Client: The target is the bacterial S23 ribosomal protein.

Target sequence: MDLVTAIYRTTATFPKDELFGITSQVRRAAVSIPSNIAEGQGRLSEKEFRFFLGQARGSLMEVETQLQIAENLGYLQKEHTNKLLETCAEAGRILNGLLTSVSKQAGV

Starting minibinder: MSEKEKREKILATYDRFLEIGESGDLEELEKFLEDVLKSDFPEWFKKIMKQRYEEYKEEVEEEEEAENQ

Structure prediction before any mutation:
């Protein structure tokens, strides 16, 4: 399941008064991940691409942090949080692979 | 303070943390973290804030390393 889709479905169950609070923030962070990857792919230099991959990883960490906060506030059950964090971990492995690939090319 | 008000304070504080982090000012972010740690926030929240600060700091350091390479 796509992480962005999972985040949107999950946050739809959050209290409605969070629409402009944590719901908006976690959704924005989730969308920033593919947006930064795409922006990096559009750059001419490997150095700029690596920069945007780093930004995407930062957004992923923000999503993970916001999921932990939501769980501790009672908006998410622990089991559901763990499933979302597993999806985040999958995305993180993909990002780390891209970062490693770019770094190896730069290192030649 | 009601449970709802405690939750709102936690969320507002985290939102401010994110705003400072987006500015890129690590010194301001560290000072903000110190204020949070001295406050009456729950320990789980303080732990999350510490962890996120360390992750953000690592991100900035990695970006600086990439620029120098």

Consultant: Every structure and every effect on binding described here is a computational prediction, not a measurement.

Client: Predict the outcome of the binder mutation N68→R on complex formation.

Consultant: It is predicted to leave complex formation about the same. Neither asparagine nor arginine keeps a steady hold on the target from this loop position. The starting design remains the running best.

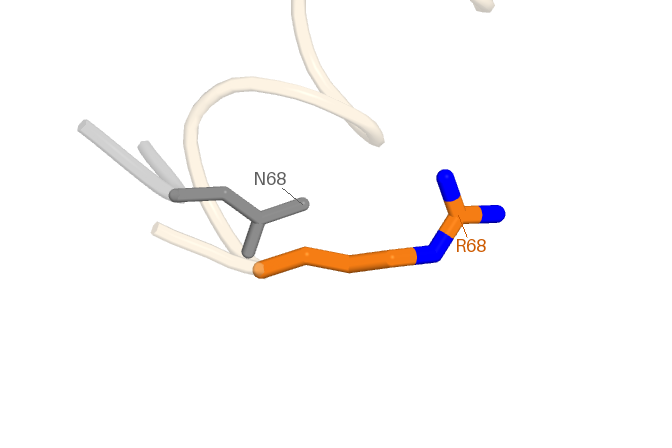
N68→R, with the old binder overlaid on the new pose: the old side chain is gray, the new one orange, and target residues, blue in other close-ups, are too distant to appear. Dashes in these pictures mark polar contacts in a single prediction; the description keeps to bonds found in a majority of the models.

Client: Would the binder bind better or worse after I10→S/A66→G/E67→F?

Consultant: Worse, the prediction suggests, so the candidate is dropped. The original residues only graze target L73, R50 and K47, respectively, and the candidate cannot be placed reliably. Serine and glycine may destabilize helices 1 and 3, but no single mutation can be blamed.

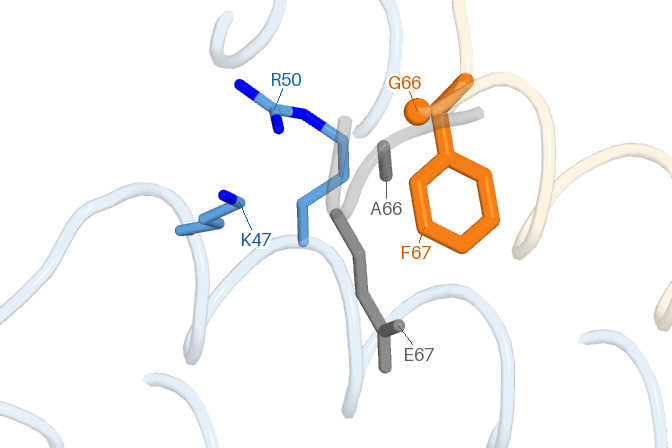
E67→F and A66→G, overlaid on the earlier pose beside target K47 and R50.

Client: Does L18→Y/W44→Q/R52→Y compromise binding relative to the running best?

Consultant: Yes, predicted binding suffers, and the candidate is discarded. Binder L18 rests against target E62, W44 against target I69, N72 and L73, and R52 against target M61 and T65. With all three replaced, no dependable pose emerges. Losing tryptophan's broad nonpolar face may contribute.

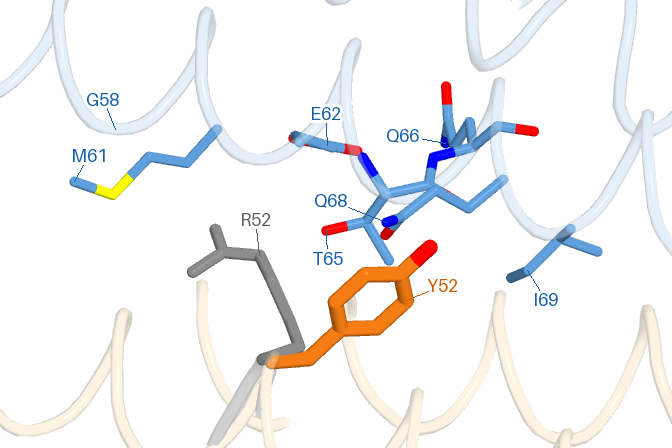
R52→Y, overlaid on the earlier pose near target M61, E62 and T65.

Client: Would I48→M leave the binder binding the target any differently?

Consultant: Yes, more weakly in the model, so isoleucine stays. It lies on helix 3 against target Q68, whereas the methionine candidate has no clear placement. The site may prefer a compact, branched hydrophobic group to a long, flexible one.

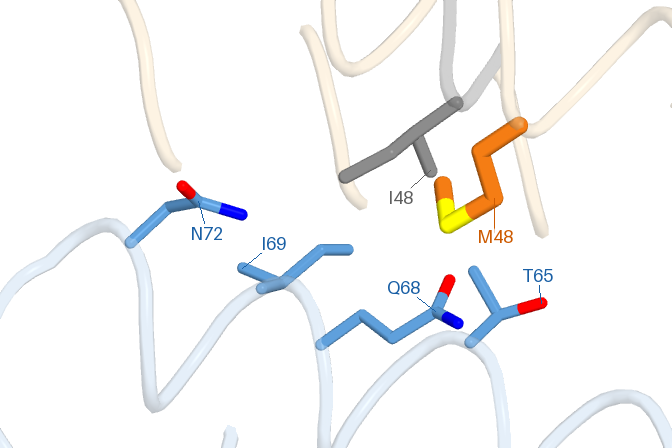
I48→M beside target T65, Q68, I69 and N72.

Client: What happens to binding when the binder carries R7→K?

Consultant: Binding is predicted to improve, making this the running best. Arginine on helix 1 leans against target L73. Lysine keeps that contact and adds a hydrogen bond to the same residue's backbone, perhaps because its shorter side chain places the charged group better.

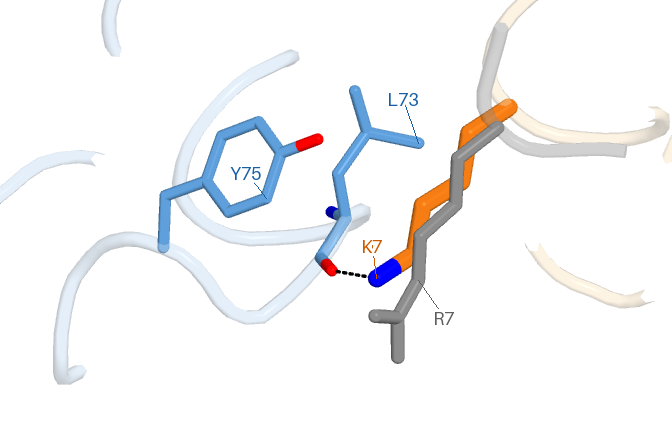
R7→K beside target L73 and Y75.

Client: If E62→Q in the binder were the only difference from the running best, would binding remain the same?

Consultant: Yes, it is expected to stay about the same, and glutamate is retained. Its salt bridge from helix 3 to target R57 becomes a hydrogen bond with glutamine, suggesting that a neutral polar partner is enough there.

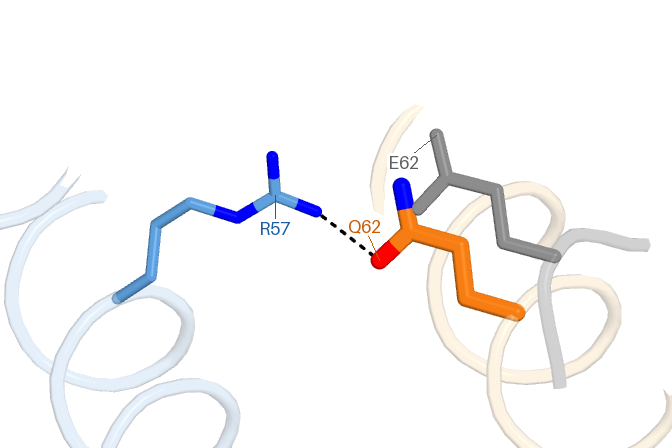
Binder E62→Q beside target R57.

Client: Predict the outcome of K7→Q/F32→Y/E55→D on complex formation.

Consultant: Complex formation is predicted to be strongly disfavored, so none is kept. Binder K7 bonds to the backbone of target L73, binder E55 touches target M61, and F32 on helix 2 has no lasting target contact. The candidate lacks a trustworthy pose, leaving the cause unresolved.

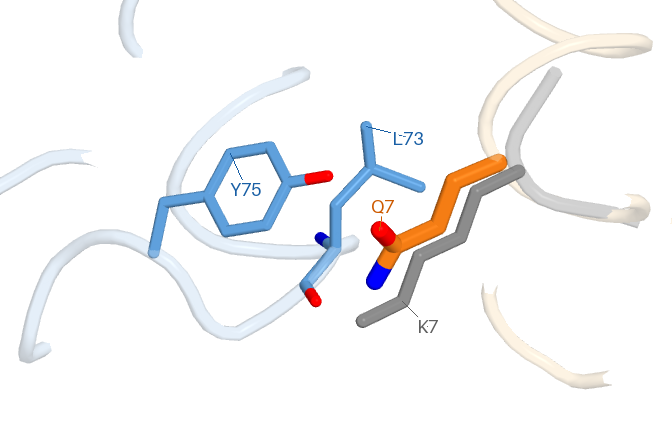
K7→Q, overlaid on the earlier pose beside target L73 and Y75.

Client: Would the binder bind better or worse after K9→R/L18→M/E67→F?

Consultant: Far better, by prediction, and this becomes the running best. The contacts do not explain the gain: binder M18 sits against target E62 as leucine does, and positions 9 and 67 have no steady partner before or after. The credit belongs to the set.

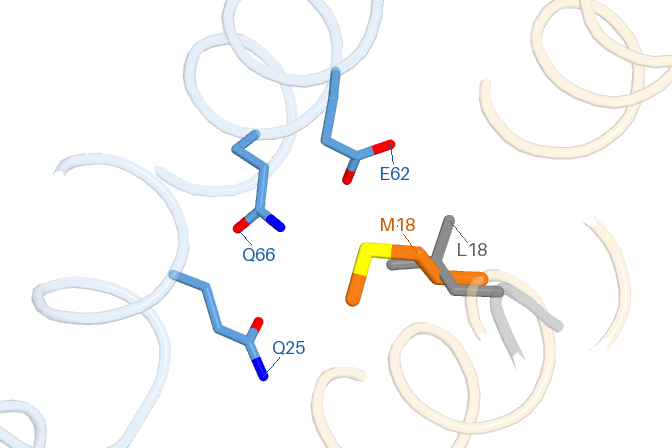
L18→M beside target Q25, E62 and Q66.

Client: Does I10→W compromise binding relative to the running best?

Consultant: Yes, modelled binding is severely compromised, so isoleucine stays. In the running best it nestles against target L73, while the tryptophan candidate finds no convincing placement. The large ring may simply not fit there.

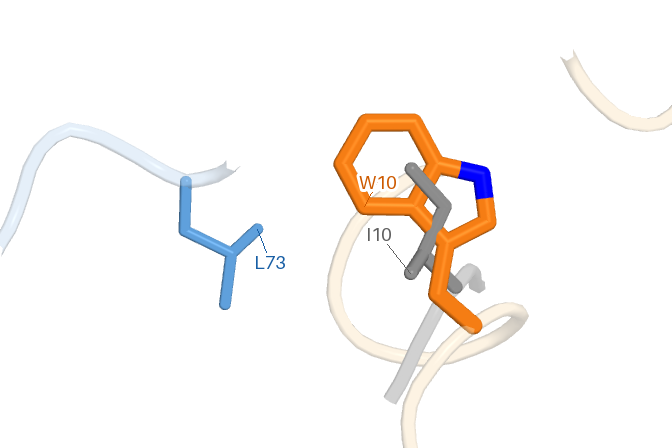
I10→W beside target L73.

Client: Would E55→D alone leave the binder binding any differently?

Consultant: Yes, far more weakly in the prediction, and it is rejected. Aspartate still touches target M61, but binder Y14 and R52 lose their hydrogen bond and salt bridge to target E62, and binder E22 brings a like charge near that residue. Shortening one side chain seems to disturb the wider interface.

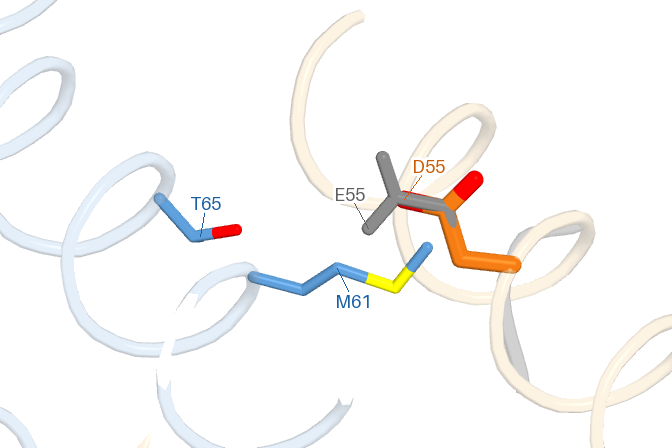
E55→D beside target M61 and T65.

Client: What happens to binding when the binder carries A66→L?

Consultant: Predicted binding improves, giving a new running best. Alanine, late in helix 3, has no consistent target contact. Leucine reaches target K47, R50 and F51, and its backbone hydrogen-bonds to that lysine. Binder F67 also meets target K47, and binder Y56 bonds to target E62. The larger hydrophobic group plausibly anchors this end of the helix.

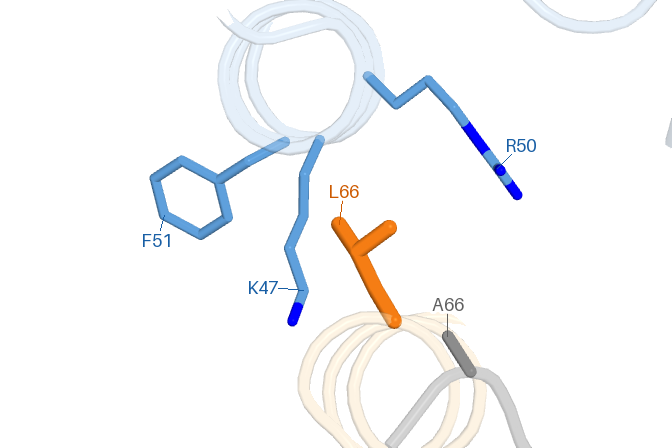
A66→L beside target K47, R50 and F51.

Client: If I48→T were the only difference from the running best, would binding remain the same?

Consultant: No, it is expected to decrease, so isoleucine is kept. It fits against target Q68 and I69, whereas the smaller, more polar threonine only brushes them and target T65. Taken with the methionine result, this suggests that both shape and hydrophobicity matter.

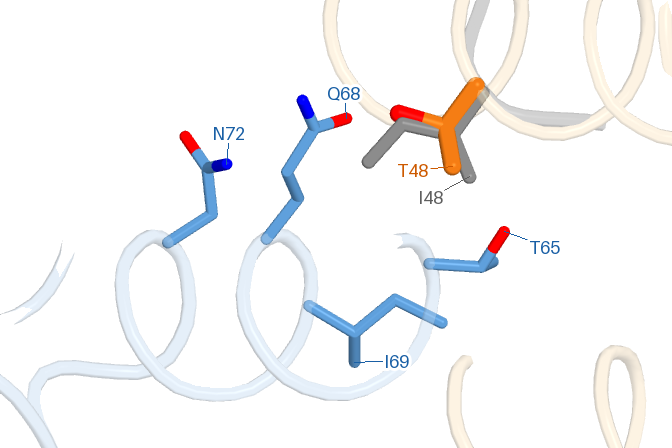
I48→T beside target T65, Q68, I69 and N72.

Client: Predict the outcome of R52→H on complex formation.

Consultant: Complex formation is predicted to be heavily disfavored, and arginine stays. Histidine still meets target M61 and hydrogen-bonds to target T65, but the salt bridge to target E62 disappears, as do that residue's bonds with binder Y14 and Y56. A new salt bridge from binder E59 to target R57 apparently cannot compensate. Arginine's reach and charge probably both count.

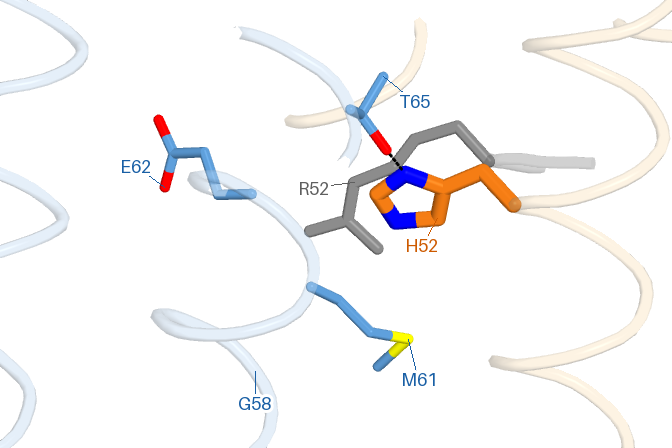
R52→H beside target G58, M61, E62 and T65.

Client: Would the binder bind better or worse after Y14→S/I48→N/F67→Y?

Consultant: Far worse, according to the model, so the running best stands. Binder Y14 bonds to target E62 and covers target T65 and I69, I48 meets target Q68 and I69, and F67 meets target K47 and F51. The candidate has no reliable pose, possibly because serine and asparagine remove central nonpolar packing.

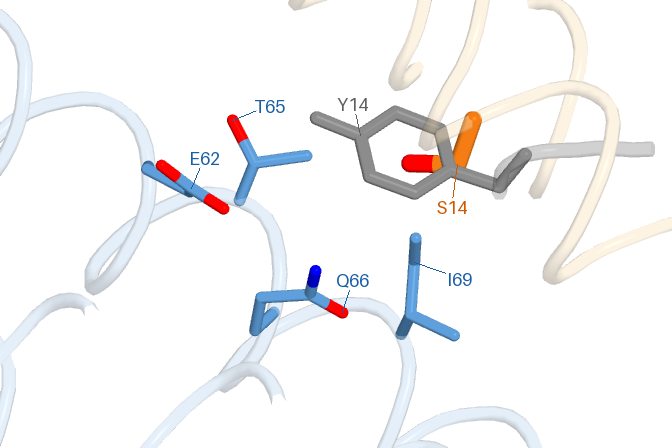
Y14→S beside target E62, T65, Q66 and I69.

Client: Does R52→E/E63→D/L66→Y compromise binding relative to the running best?

Consultant: Yes, predicted binding falls sharply, and the candidate is dropped. Beforehand, binder R52 pairs with target E62, while binder E63 and L66 both touch target F51. Afterward, the binder's placement is uncertain. Repulsion between the new glutamate and target E62 is plausible, although the other mutations could contribute.

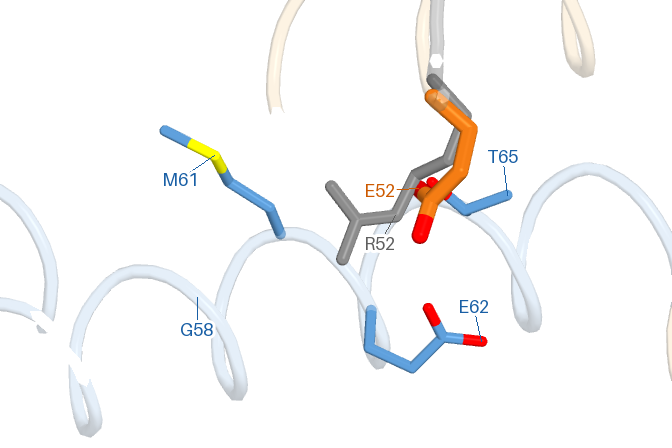
R52→E, overlaid on the earlier pose near target M61, E62 and T65.

Client: Would M18→R/E59→Q/E63→N leave the binder binding any differently?

Consultant: Yes, more strongly in the prediction, and it becomes the running best. Binder R18 keeps methionine's contact with target E62 and adds a hydrogen bond to target Q25. Position 59 goes from skimming target G58 to bonding with target Q55, and position 63 stays against target F51. Together these apparently outweigh the hydrogen bonds lost by binder D15, Y56 and the L66 backbone.

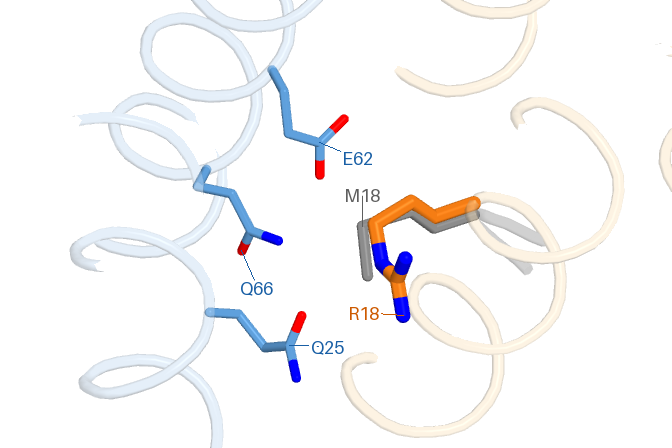
M18→R beside target Q25, E62 and Q66.

Client: What happens to binding when the binder carries Y14→W?

Consultant: Binding is predicted to deteriorate, so tyrosine stays. Tryptophan still covers target T65, Q66 and I69 but loses the hydrogen bond and packing with target E62. Binder R18 trades its bond to target Q25 for a salt bridge with that glutamate, which binder E22 also approaches with a like charge. Tyrosine's hydroxyl seems more useful than extra ring area.

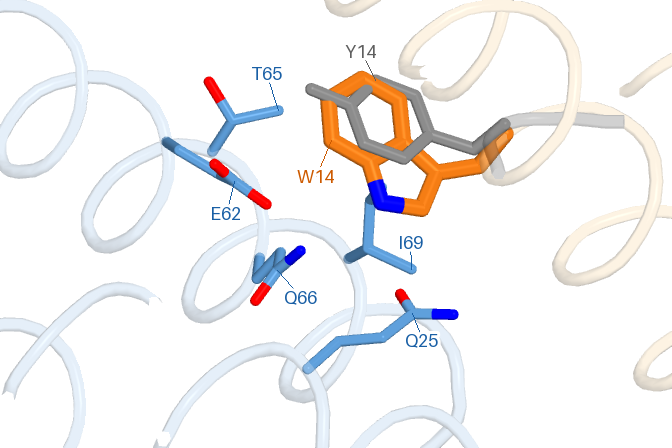
Y14→W beside target Q25, E62, T65, Q66 and I69.

Client: If R9→K/S39→A/F67→L were the only difference from the running best, would binding remain the same?

Consultant: Yes, computed binding stays about level, and the candidate is not adopted. Binder positions 9 and 39 have no steady partner either way. Position 67 gives up target F51 for a glancing touch on target K47. That lysine loses its packing with binder L66 but gains hydrogen bonds to the backbone of binder L66 and Q69, so the changes may cancel.

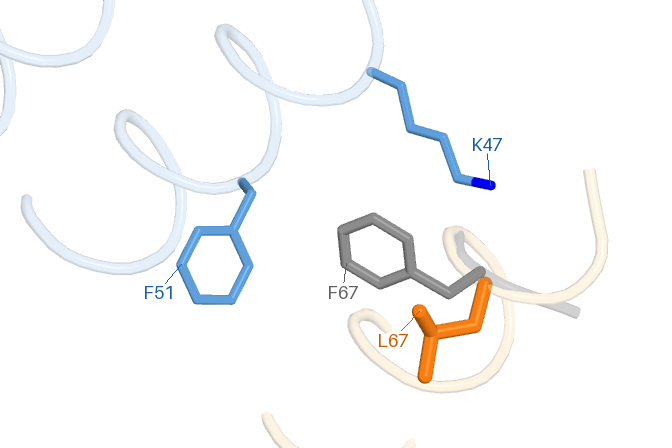
F67→L beside target K47 and F51.

Client: Which design is best overall?

Consultant: The one carrying R7→K/K9→R/L18→R/E59→Q/E63→N/A66→L/E67→F. It is predicted to bind far better than the start, with a confidently modelled interface.

Final sequence: MSEKEKKERILATYDRFREIGESGDLEELEKFLEDVLKSDFPEWFKKIMKQRYEEYKEQVEENEELFNQ

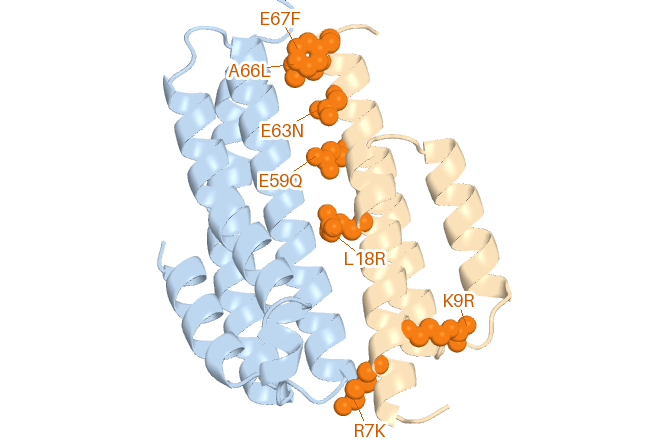
The final complex, with the target pale blue, the binder pale orange and side chains that differ from the start as orange spheres.

Client: What does this target want from a binder?

Consultant: The predictions favor close packing by helices 1 and 3 around a polar network centered on target E62. On the binder, that means tyrosine at 14 for its ring and hydroxyl, arginine at 52 for a salt bridge, and glutamate rather than aspartate at 55, against target M61.

Beside this, the patch around target I69 and L73 takes nonpolar side chains, supplied by binder I10, L11, W44 and I48, while lysine at binder position 7 bonds to the target backbone. At the other end, leucine at 66 is favored against target K47, R50 and F51. Binder R18 and Q59 add hydrogen bonds, and N63 and F67 touch target F51, though these four are supported only in combinations. Binder positions 62 and 68 appear more forgiving.

The predictions argue against a bulky ring at 10, tryptophan at 14, methionine or small polar residues at 48, and replacements at 52 or 55 that break up the network around target E62.